Sequence replacements in a minibinder against an ArsR family regulator

The target was an ArsR family transcriptional regulator from Rhodobacter sp. SW2, possibly a single domain of the full protein.

Target sequence: MLEQAEVTTAFLRAISHPARLVILCRLAEGPANVGDLEAFTGLPQAEVSKHLARLRADGLVAAERLGRARTYALTDMRASRIMRTLYCEFCAPESDQLV

Starting binder, 84 residues: MSKFLELMKELMEKARKIASDEEREALDEVYEIIKDSGSIPEIDEAIPMLLSMVQSTDNPELKELLKTMLIILNAYRFYKKQHQ

Predicted structure:
């Protein structure tokens, strides 16, 4: 329980940072390499890599090696669930809302 | 009719009121990209533009509005990708 609360807190802090929010949102769609994230964010490689290092340290993202390239993926399914919740609260028509 | 376009229009109007002339031009560009449909290509064009504005603005109130727009835009993109 405390370990899950600490991961949840780290996730909430990460999404309060706009660049890390965008990176997490892209990774919720599926794995991506640094080049994909550069294109999606408009940020230079060094900055993307710095944010990825922070997300890895917080346990939110893992790197996988595919030959010479690294692919990053979420370790925590909560990003996907949070994105669905945000859609329901802010974007969906009222007829699609559960409450 | 989704809440997405209504919310983005409302946030853009609030942001325009407190933005500099240069920031207002950038906001208008983003709005023109997404205003009709908010398709995936349009959203993917808008995201780096909004993120750049968040990082460059010295106006903390505008910064919070831009962050809110980023959240809404990314949530909507996620929905659209799941329903392609």
């Amino acid at each position: 329980m405390l370990e899950q609360a600490e991961v949840t807190t780290a996730f909430l802090r990460a999404i309060s940072h706009p660049a890390r929010l965008v990176i997490l949102c892209r990774l919720a769609e599926g794995p991506a390499n640094v080049g994909d994230l550069e294109a999606f964010t408009g940020l230079p490689q060094a900055e993307v890599s710095k944010h990825l290092a922070r997300l890895r340290a917080d346990g939110l993202v893992a790197a996988e090696r595919l030959g010479r390239a690294r692919t990053y993926a979420l370790t925590d399914m909560r990003a996907s669930r949070i994105m669905r919740t945000l859609y329901c609260e802010f974007c969906a028509p009222e007829s699609d809302q559960l409450v | 009719m989704s809440k997405f376009l209504e919310l983005m229009k409302e946030l853009m109007e609030k942001a325009r009121k407190i933005a500099s002339d240069e920031e207002r031009e950038a906001l208008d560009e983003v709005y023109e990209i997404i205003k009709d449909s908010g398709s995936i290509p349009e959203i993917d064009e808008a995201i780096p533009m909004l993120l750049s504005m968040v990082q460059s603005t010295d106006n903390p109130e505008l910064k919070e509005l831009l962050k809110t727009m980023l959240i809404i835009l990314n949530a909507y993109r996620f929905y659209k990708k799941q329903h392609q």

The site was mostly helical. It included a largely nonpolar target stretch from Pro18 to Cys25, the acidic Glu29 just beyond it, a patch around Phe40, and a late segment from Ser80 to Cys91. The binder faced it with its first, third and fourth helices, and all replacements were made in the binder. All structures and binding effects described here were predicted by computation, and none was measured. Each trial was compared with the parent sequence, meaning the best design up to that point.

Trial 1 put phenylalanine in place of Tyr79, in the fourth helix, and was predicted to weaken binding greatly. The tyrosine had rested against target Tyr87, whereas the variant could not be placed reliably on the target. Only a hydroxyl had been removed, so a polar group may matter here, although the old contact did not explain so large an effect. The parent sequence was retained.

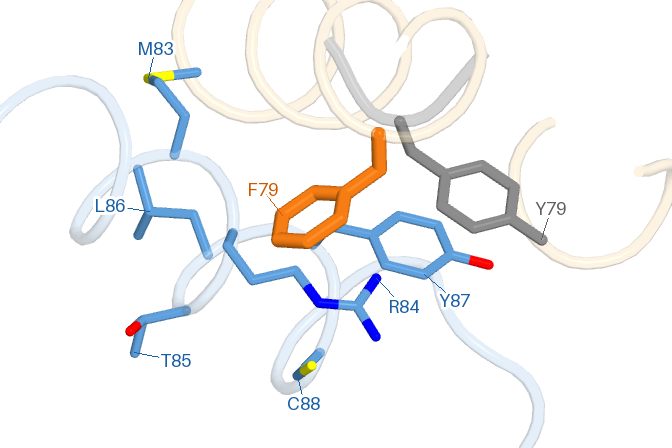
Phenylalanine (orange) in place of Tyr79 (gray), overlaid on the parent pose, with target residues Met83 to Cys88 in blue. Here and below, any dashes link polar atoms that lie close in one sampled model; the text counts only contacts that most of the models share.

Trial 2 combined isoleucine in place of Tyr76 with leucine in place of Lys81, both in the fourth helix. The modelled interface deteriorated sharply. Tyr76 had lain against target Tyr87 and Cys91, and Lys81 had formed a salt bridge with target Glu29. Neither an aromatic ring nor a charge remained at these positions, but without a dependable pose their effects could not be separated. The pair was dropped.

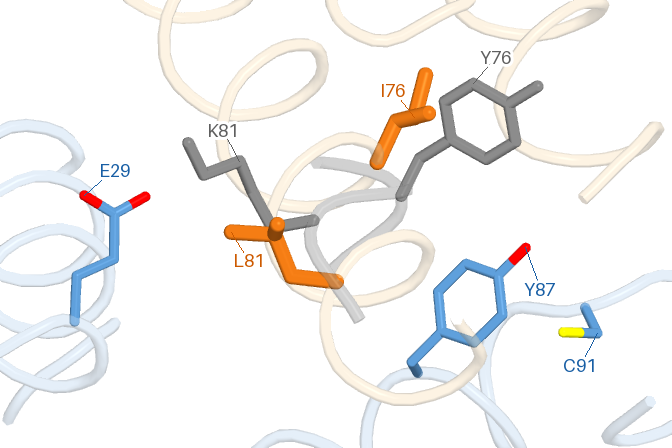
Isoleucine in place of Tyr76 and leucine in place of Lys81, with target Glu29, Tyr87 and Cys91.

In trial 3, tryptophan in place of Pro48 and alanine in place of Val54 made a design far inferior by the score. In the third helix, Pro48 had only grazed target Phe40, Thr41 and Gly42, while Val54 had packed against target Pro18. The binding mode became uncertain. Excess bulk at one position or lost packing at the other could have been responsible, and neither replacement was kept.

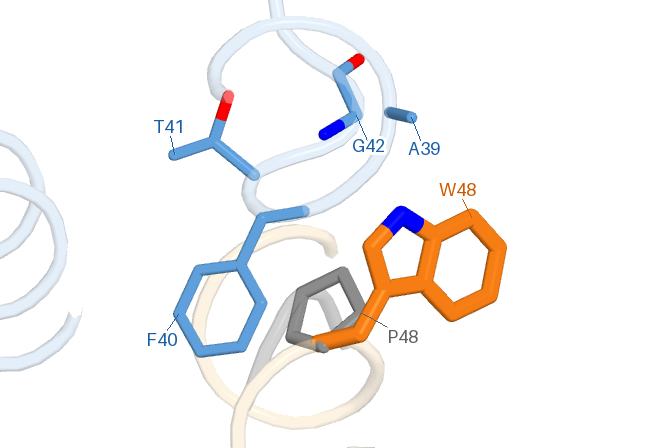
Tryptophan in place of Pro48, beside target Ala39 to Gly42.

Trial 4 placed leucine in place of Asn74, in the fourth helix, and the modelled interaction got stronger. Asparagine had touched only target Cys25. Leucine kept that contact and reached target Leu21, Val22 and Phe40, while binder Phe78 picked up target Arg84. A hydrocarbon side chain probably suited this greasy surface better than an amide, which is costly to bury without hydrogen-bond partners. This variant became the parent sequence.

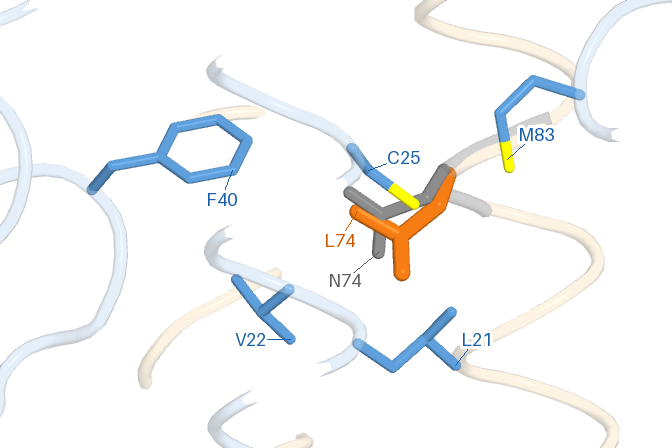
Leucine in place of Asn74, among target Leu21, Val22, Cys25, Phe40 and Met83.

With lysine in place of Tyr31 and histidine in place of Tyr79, the design in trial 5 was predicted to bind more tightly. Position 31, in the second helix, had no consistent target contact in either form. His79 preserved the packing against target Tyr87 and added a hydrogen bond to it. That bond was a plausible source of the gain and fitted the idea of a polar ring here, though Lys31 may have contributed indirectly. Both replacements were carried forward.

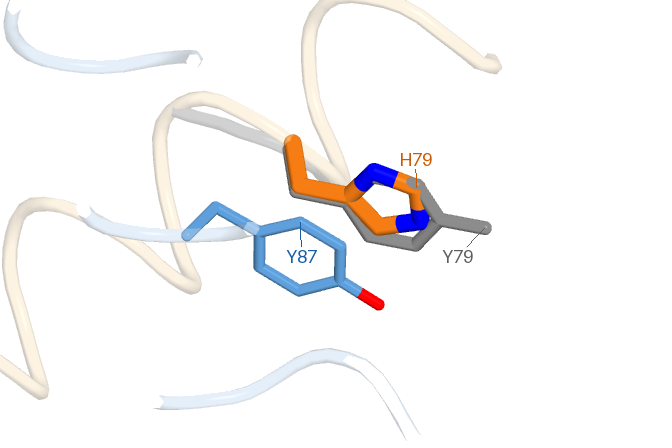
Histidine in place of Tyr79, next to target Tyr87.

Trial 6, phenylalanine in place of Leu51 in the third helix, was predicted to bind much more weakly. Leucine had nestled among target Pro18, Ala19, Val22, Thr41 and Leu43, and the ring lost Val22 and Thr41. Both side chains are hydrophobic, so shape was the likely problem, with a flat ring fitting less well than a forked chain. Leu51 stayed.

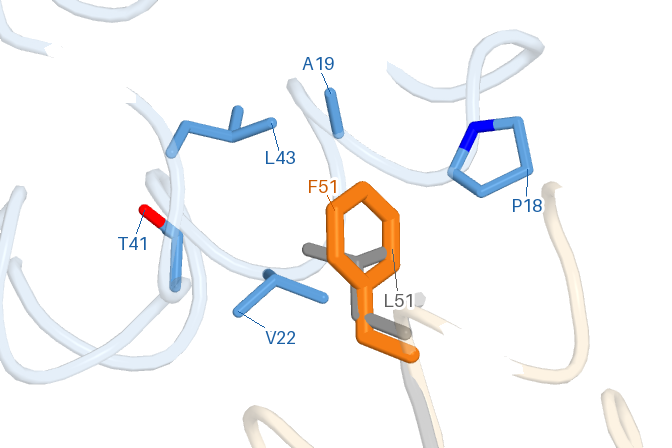
Phenylalanine in place of Leu51, with target Pro18, Ala19, Val22, Thr41 and Leu43.

The replacement in trial 7 was tryptophan in place of Gln55, further along that helix, and it was inferior by the score. Glutamine had brushed target Ala19, Leu43 and Glu47, and in the starting model had hydrogen-bonded to Glu47. Tryptophan found no lasting contact. It apparently added exposed bulk at a partly polar edge, and it was discarded.

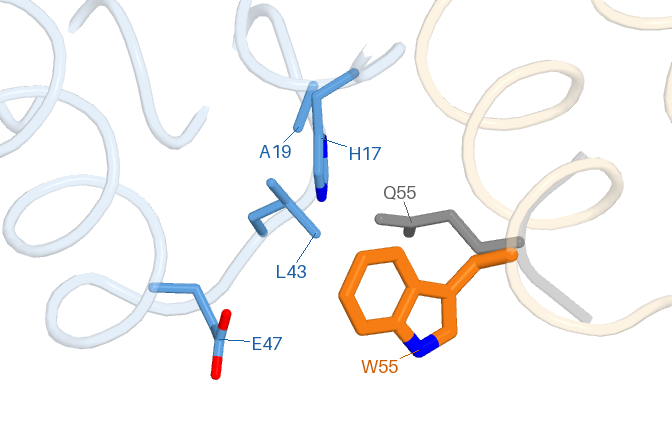
Tryptophan in place of Gln55, near target His17, Ala19, Leu43 and Glu47.

Trial 8 paired arginine in place of Lys3, in the first helix, with proline in place of Leu74. The modelled interaction got far weaker. Lys3 had touched target Phe90 and Cys91, but arginine held only Cys91. Pro74 retained only target Cys25, and contacts shifted elsewhere, with binder Val54 leaving target Pro18 and binder Leu70 moving onto it from target Val22. Proline is short and disrupts helices, making it the likelier cause, although it was not tested alone. The parent sequence stood.

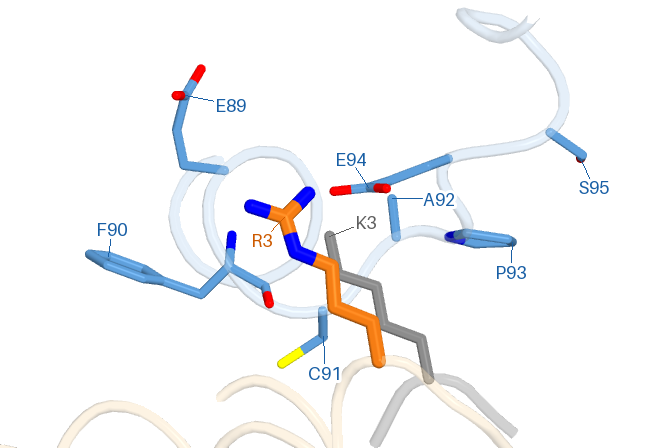
Arginine in place of Lys3, beside target Glu89 to Ser95.

Trial 9 introduced lysine in place of Pro48 and methionine in place of Lys67, and the modelled interface improved. Where proline had made glancing contact, Lys48 lay along target Phe40, Thr41 and Gly42 and hydrogen-bonded to the backbone of target Ala39. Exposed carbonyls near a helix end are natural partners for an amine. In the fourth helix, Met67 extended the lysine's contact with target Pro18 to Ser16 and Leu21. Hydrogen bonds also appeared from binder Lys3 to the target Glu89 backbone and from binder Gln55 to target Glu47. Either replacement could have helped, and both entered the parent sequence.

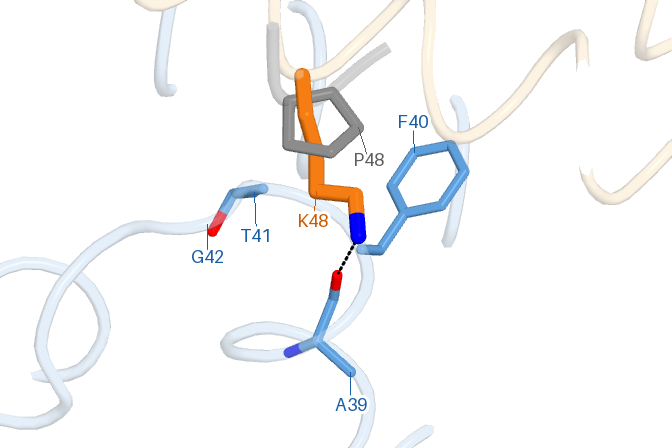
Lysine in place of Pro48, with target Ala39, Phe40, Thr41 and Gly42.

Tryptophan in place of Ala75, in the fourth helix, was predicted in trial 10 to weaken binding substantially. Alanine had sat against target Leu86 and Tyr87, whereas tryptophan touched Tyr87 and Cys91. Binder Ile72 also reached target Cys91, but binder Lys3 lost target Glu89 and Phe90, and binder Phe4 lost Cys91. The large ring seemed to displace the first helix from the target, so alanine was kept.

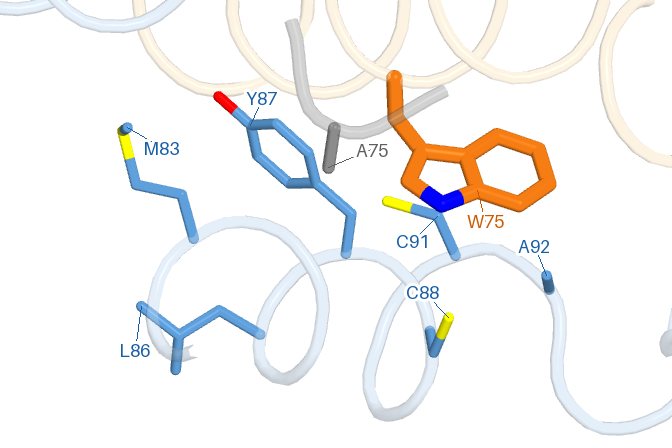
Tryptophan in place of Ala75, with target Met83, Leu86, Tyr87 and Cys91.

Trial 11 tested phenylalanine in place of Leu7 together with isoleucine in place of Phe78, and the result was far inferior by the score. Position 7, in the first helix, only skimmed target Phe90 in either form. In the fourth helix, Phe78 had spanned target Ala28, Ser80, Met83 and Arg84, while isoleucine reached only the latter pair. Binder Lys3 also lost target Glu89 and Phe90. The shorter reach at 78 offered a plausible explanation, without clearing Phe7. Neither was adopted.

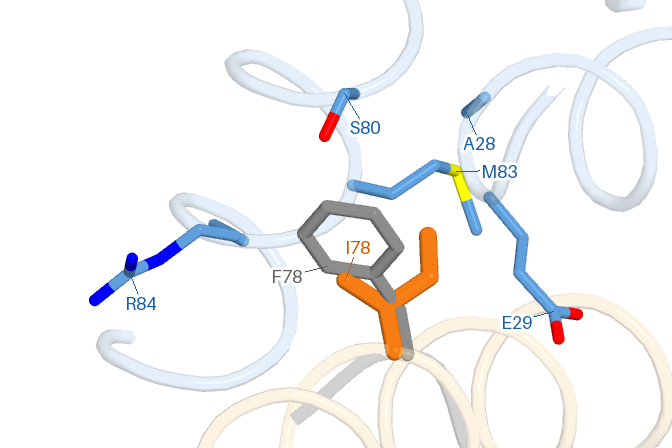
Isoleucine in place of Phe78, with target Ala28, Glu29, Ser80, Met83 and Arg84.

For trial 12, with valine in place of Phe4 and asparagine in place of Arg77, the modelled interface deteriorated markedly. Val4 still touched target Cys91 but lacked the backbone hydrogen bond that Phe4 had made to it. In the fourth helix, Arg77 had formed a salt bridge with target Glu29 and lain against target Phe40. The short, neutral asparagine scarcely reached either. Both losses may have counted, and the parent sequence was unchanged.

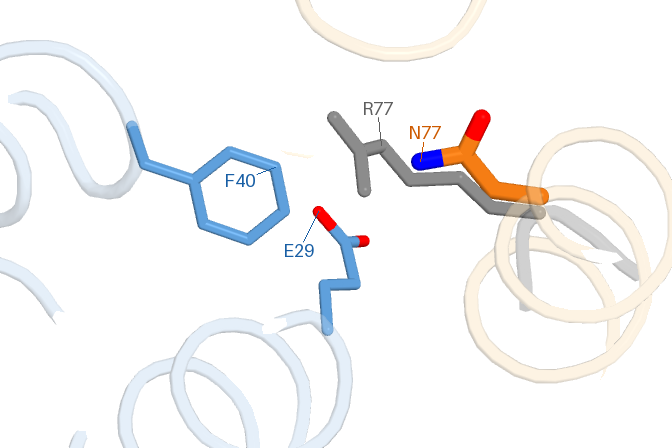
Asparagine in place of Arg77, near target Glu29 and Phe40.

Trial 13 used isoleucine in place of Lys81 and left predicted binding about the same. Both side chains touched target Glu29, and the lysine had no salt bridge in this parent model. Its charge therefore appeared dispensable with Arg77 present, which cast more suspicion on the Tyr76 replacement in trial 2. Lysine was retained.

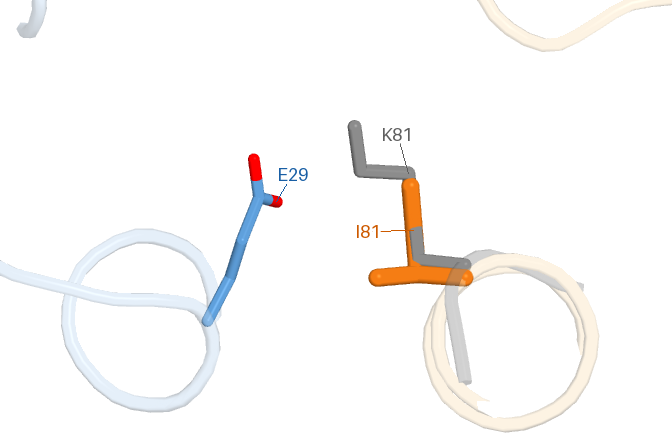
Isoleucine in place of Lys81, beside target Glu29.

Glutamine in place of Lys48 and leucine in place of Phe78 made up trial 14, which was predicted to bind far more weakly. Gln48 preserved the lysine's contacts and added a hydrogen bond to the backbone of target Phe40. Leu78, like isoleucine earlier, failed to reach target Ala28. Binder Lys3 and Gln55 also lost their hydrogen bonds to the target. The missing ring at 78 was a recurring suspect, but the lost charge at 48 could also have mattered. Both were set aside.

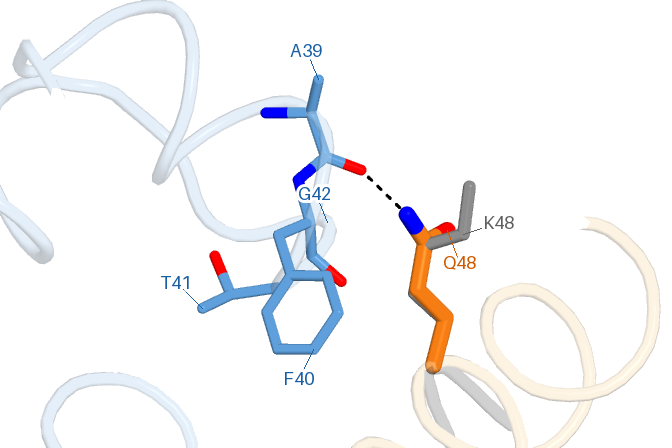
Glutamine in place of Lys48, with target Ala39 to Gly42.

Trial 15 brought glutamine in place of Leu5 and tyrosine in place of Ile71, and it was superior by the score. Neither residue at position 5, in the first helix, held a target contact. In the fourth helix, Ile71 had touched target Leu21. Tyrosine added target Leu86 and a hydrogen bond to the backbone of target Ile15, while binder Ala75 gained target Met83 and binder Phe78 lost target Arg84. A ring with a polar tip seemed well matched to leucines beside an accessible backbone, though its effect was not isolated. Both replacements passed into the parent sequence.

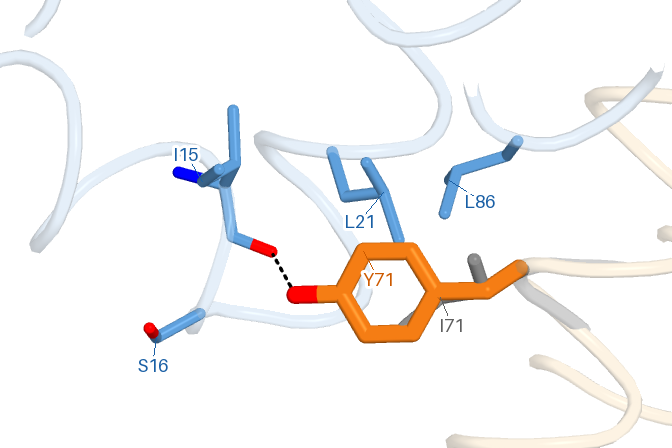
Tyrosine in place of Ile71, with target Ile15, Ser16, Leu21 and Leu86.

In trial 16, isoleucine in place of Leu51 and isoleucine in place of Tyr71 made the modelled interaction much weaker. Ile51 kept target Val22, Thr41 and Leu43 but lost Pro18 and Ala19, so it too covered only part of the leucine's pocket. Ile71 gave up target Leu86 and the hydrogen bond to target Ile15. Small gains elsewhere apparently did not compensate, and the pair was rejected.

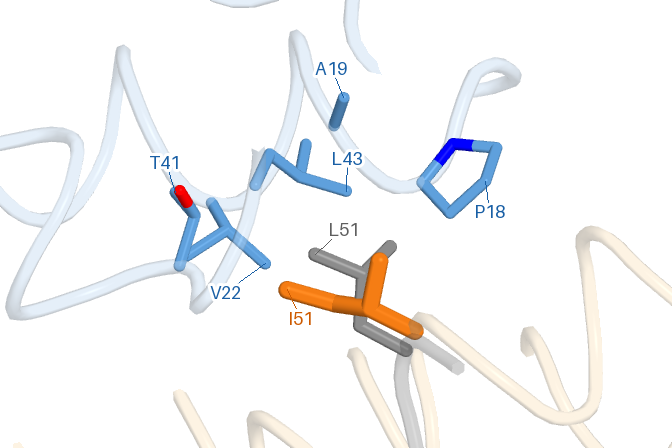
Isoleucine in place of Leu51, with target Pro18, Ala19, Val22, Thr41 and Leu43.

Trial 17 had tryptophan in place of Tyr71 and tyrosine in place of His79. Binding was predicted to weaken greatly. Trp71 packed more broadly, against target Ile15, Leu21, Met83 and Leu86, but made no backbone hydrogen bond. Tyr79 touched target Tyr87 without the histidine's hydrogen bond, and binder Lys3 and Phe4 lost contacts across target Glu89 to Cys91. Extra nonpolar contact seemed a poor trade for these interactions, so the parent sequence remained.

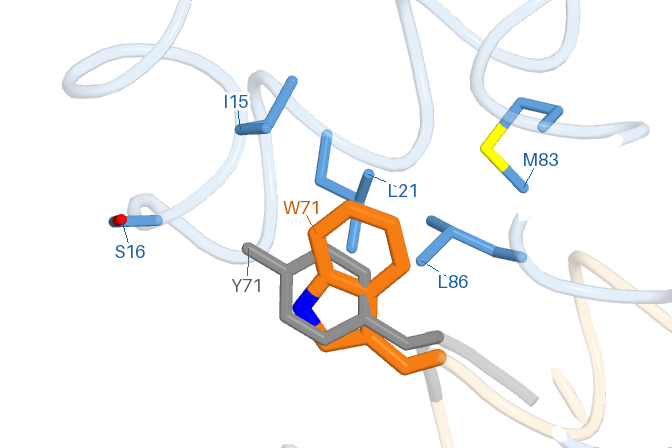
Tryptophan in place of Tyr71, with target Ile15, Ser16, Leu21, Met83 and Leu86.

With glutamate in place of Lys48 in trial 18, the modelled interface deteriorated severely. Glutamate touched only target Gly42, losing Phe40, Thr41 and the hydrogen bond to Ala39. Binder Leu51 also left target Ala19, and binder Tyr71 lost its bond to target Ile15. A carboxylate cannot donate a hydrogen bond to backbone carbonyls and was probably repelled by them. Lys48 was kept.

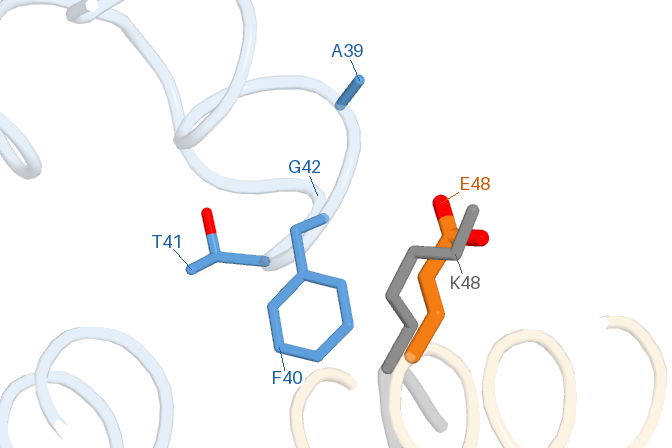
Glutamate in place of Lys48, with target Ala39 to Gly42.

Trial 19 joined phenylalanine in place of Asp44, in the third helix, with methionine in place of Leu70, in the fourth. It was far inferior by the score. Asp44 had rested on target Phe40 and Leu70 on target Val22. The variant yielded no trustworthy pose, leaving the cause unresolved, and neither replacement was kept.

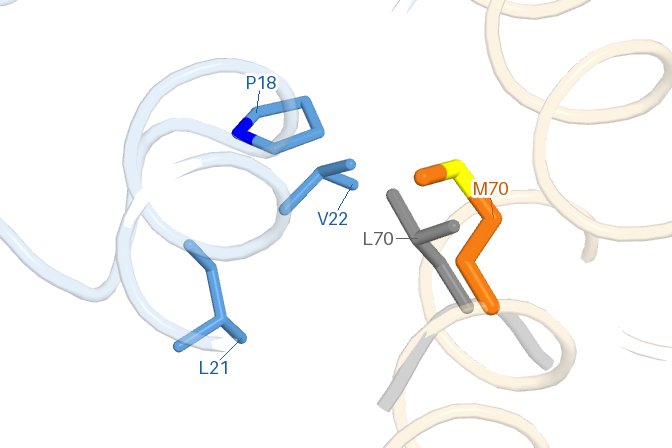
Methionine in place of Leu70, near target Pro18, Leu21 and Val22.

The best design overall was the one from trial 15, carrying Gln5, Lys31, Lys48, Met67, Tyr71, Leu74 and His79. It was far superior to the starting binder by the score, and its interface was modelled with confidence.

Final sequence: MSKFQELMKELMEKARKIASDEEREALDEVKEIIKDSGSIPEIDEAIKMLLSMVQSTDNPELKELLMTMLYILLAYRFHKKQHQ

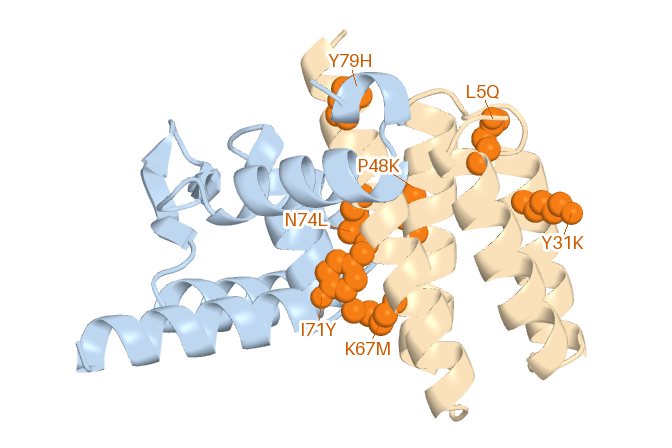
The final complex, with the target in pale blue, the binder in pale orange and the side chains that differ from the start as orange spheres.

Against this target, the predictions favored a closely fitted hydrophobic center. Binder Leu51 filled the space between target Pro18 and Leu43, and Leu74 covered target Leu21, Val22 and Cys25, with Ile47, Val54, Met67 and Leu70 packing alongside. A small residue suited binder position 75, against target Leu86 and Tyr87. Paired trials suggested keeping aromatic rings at 76, against target Tyr87, and at 78, reaching from target Ala28 to Met83.

Around that center, the predictions favored polar groups with definite partners: binder Lys48 at the target Ala39 backbone, Tyr71 at the target Ile15 backbone, His79 at target Tyr87 and Arg77 at target Glu29. Evidence for these came largely from paired replacements, and position 81 tolerated losing its charge. Binder Lys3 and Phe4 held target Glu89 to Cys91, and several poorer variants loosened that hold. The single replacements argued against tryptophan at 55 or 75, phenylalanine at 51 or 79, and an acid at 48, while proline at 74 was also best avoided on more indirect evidence.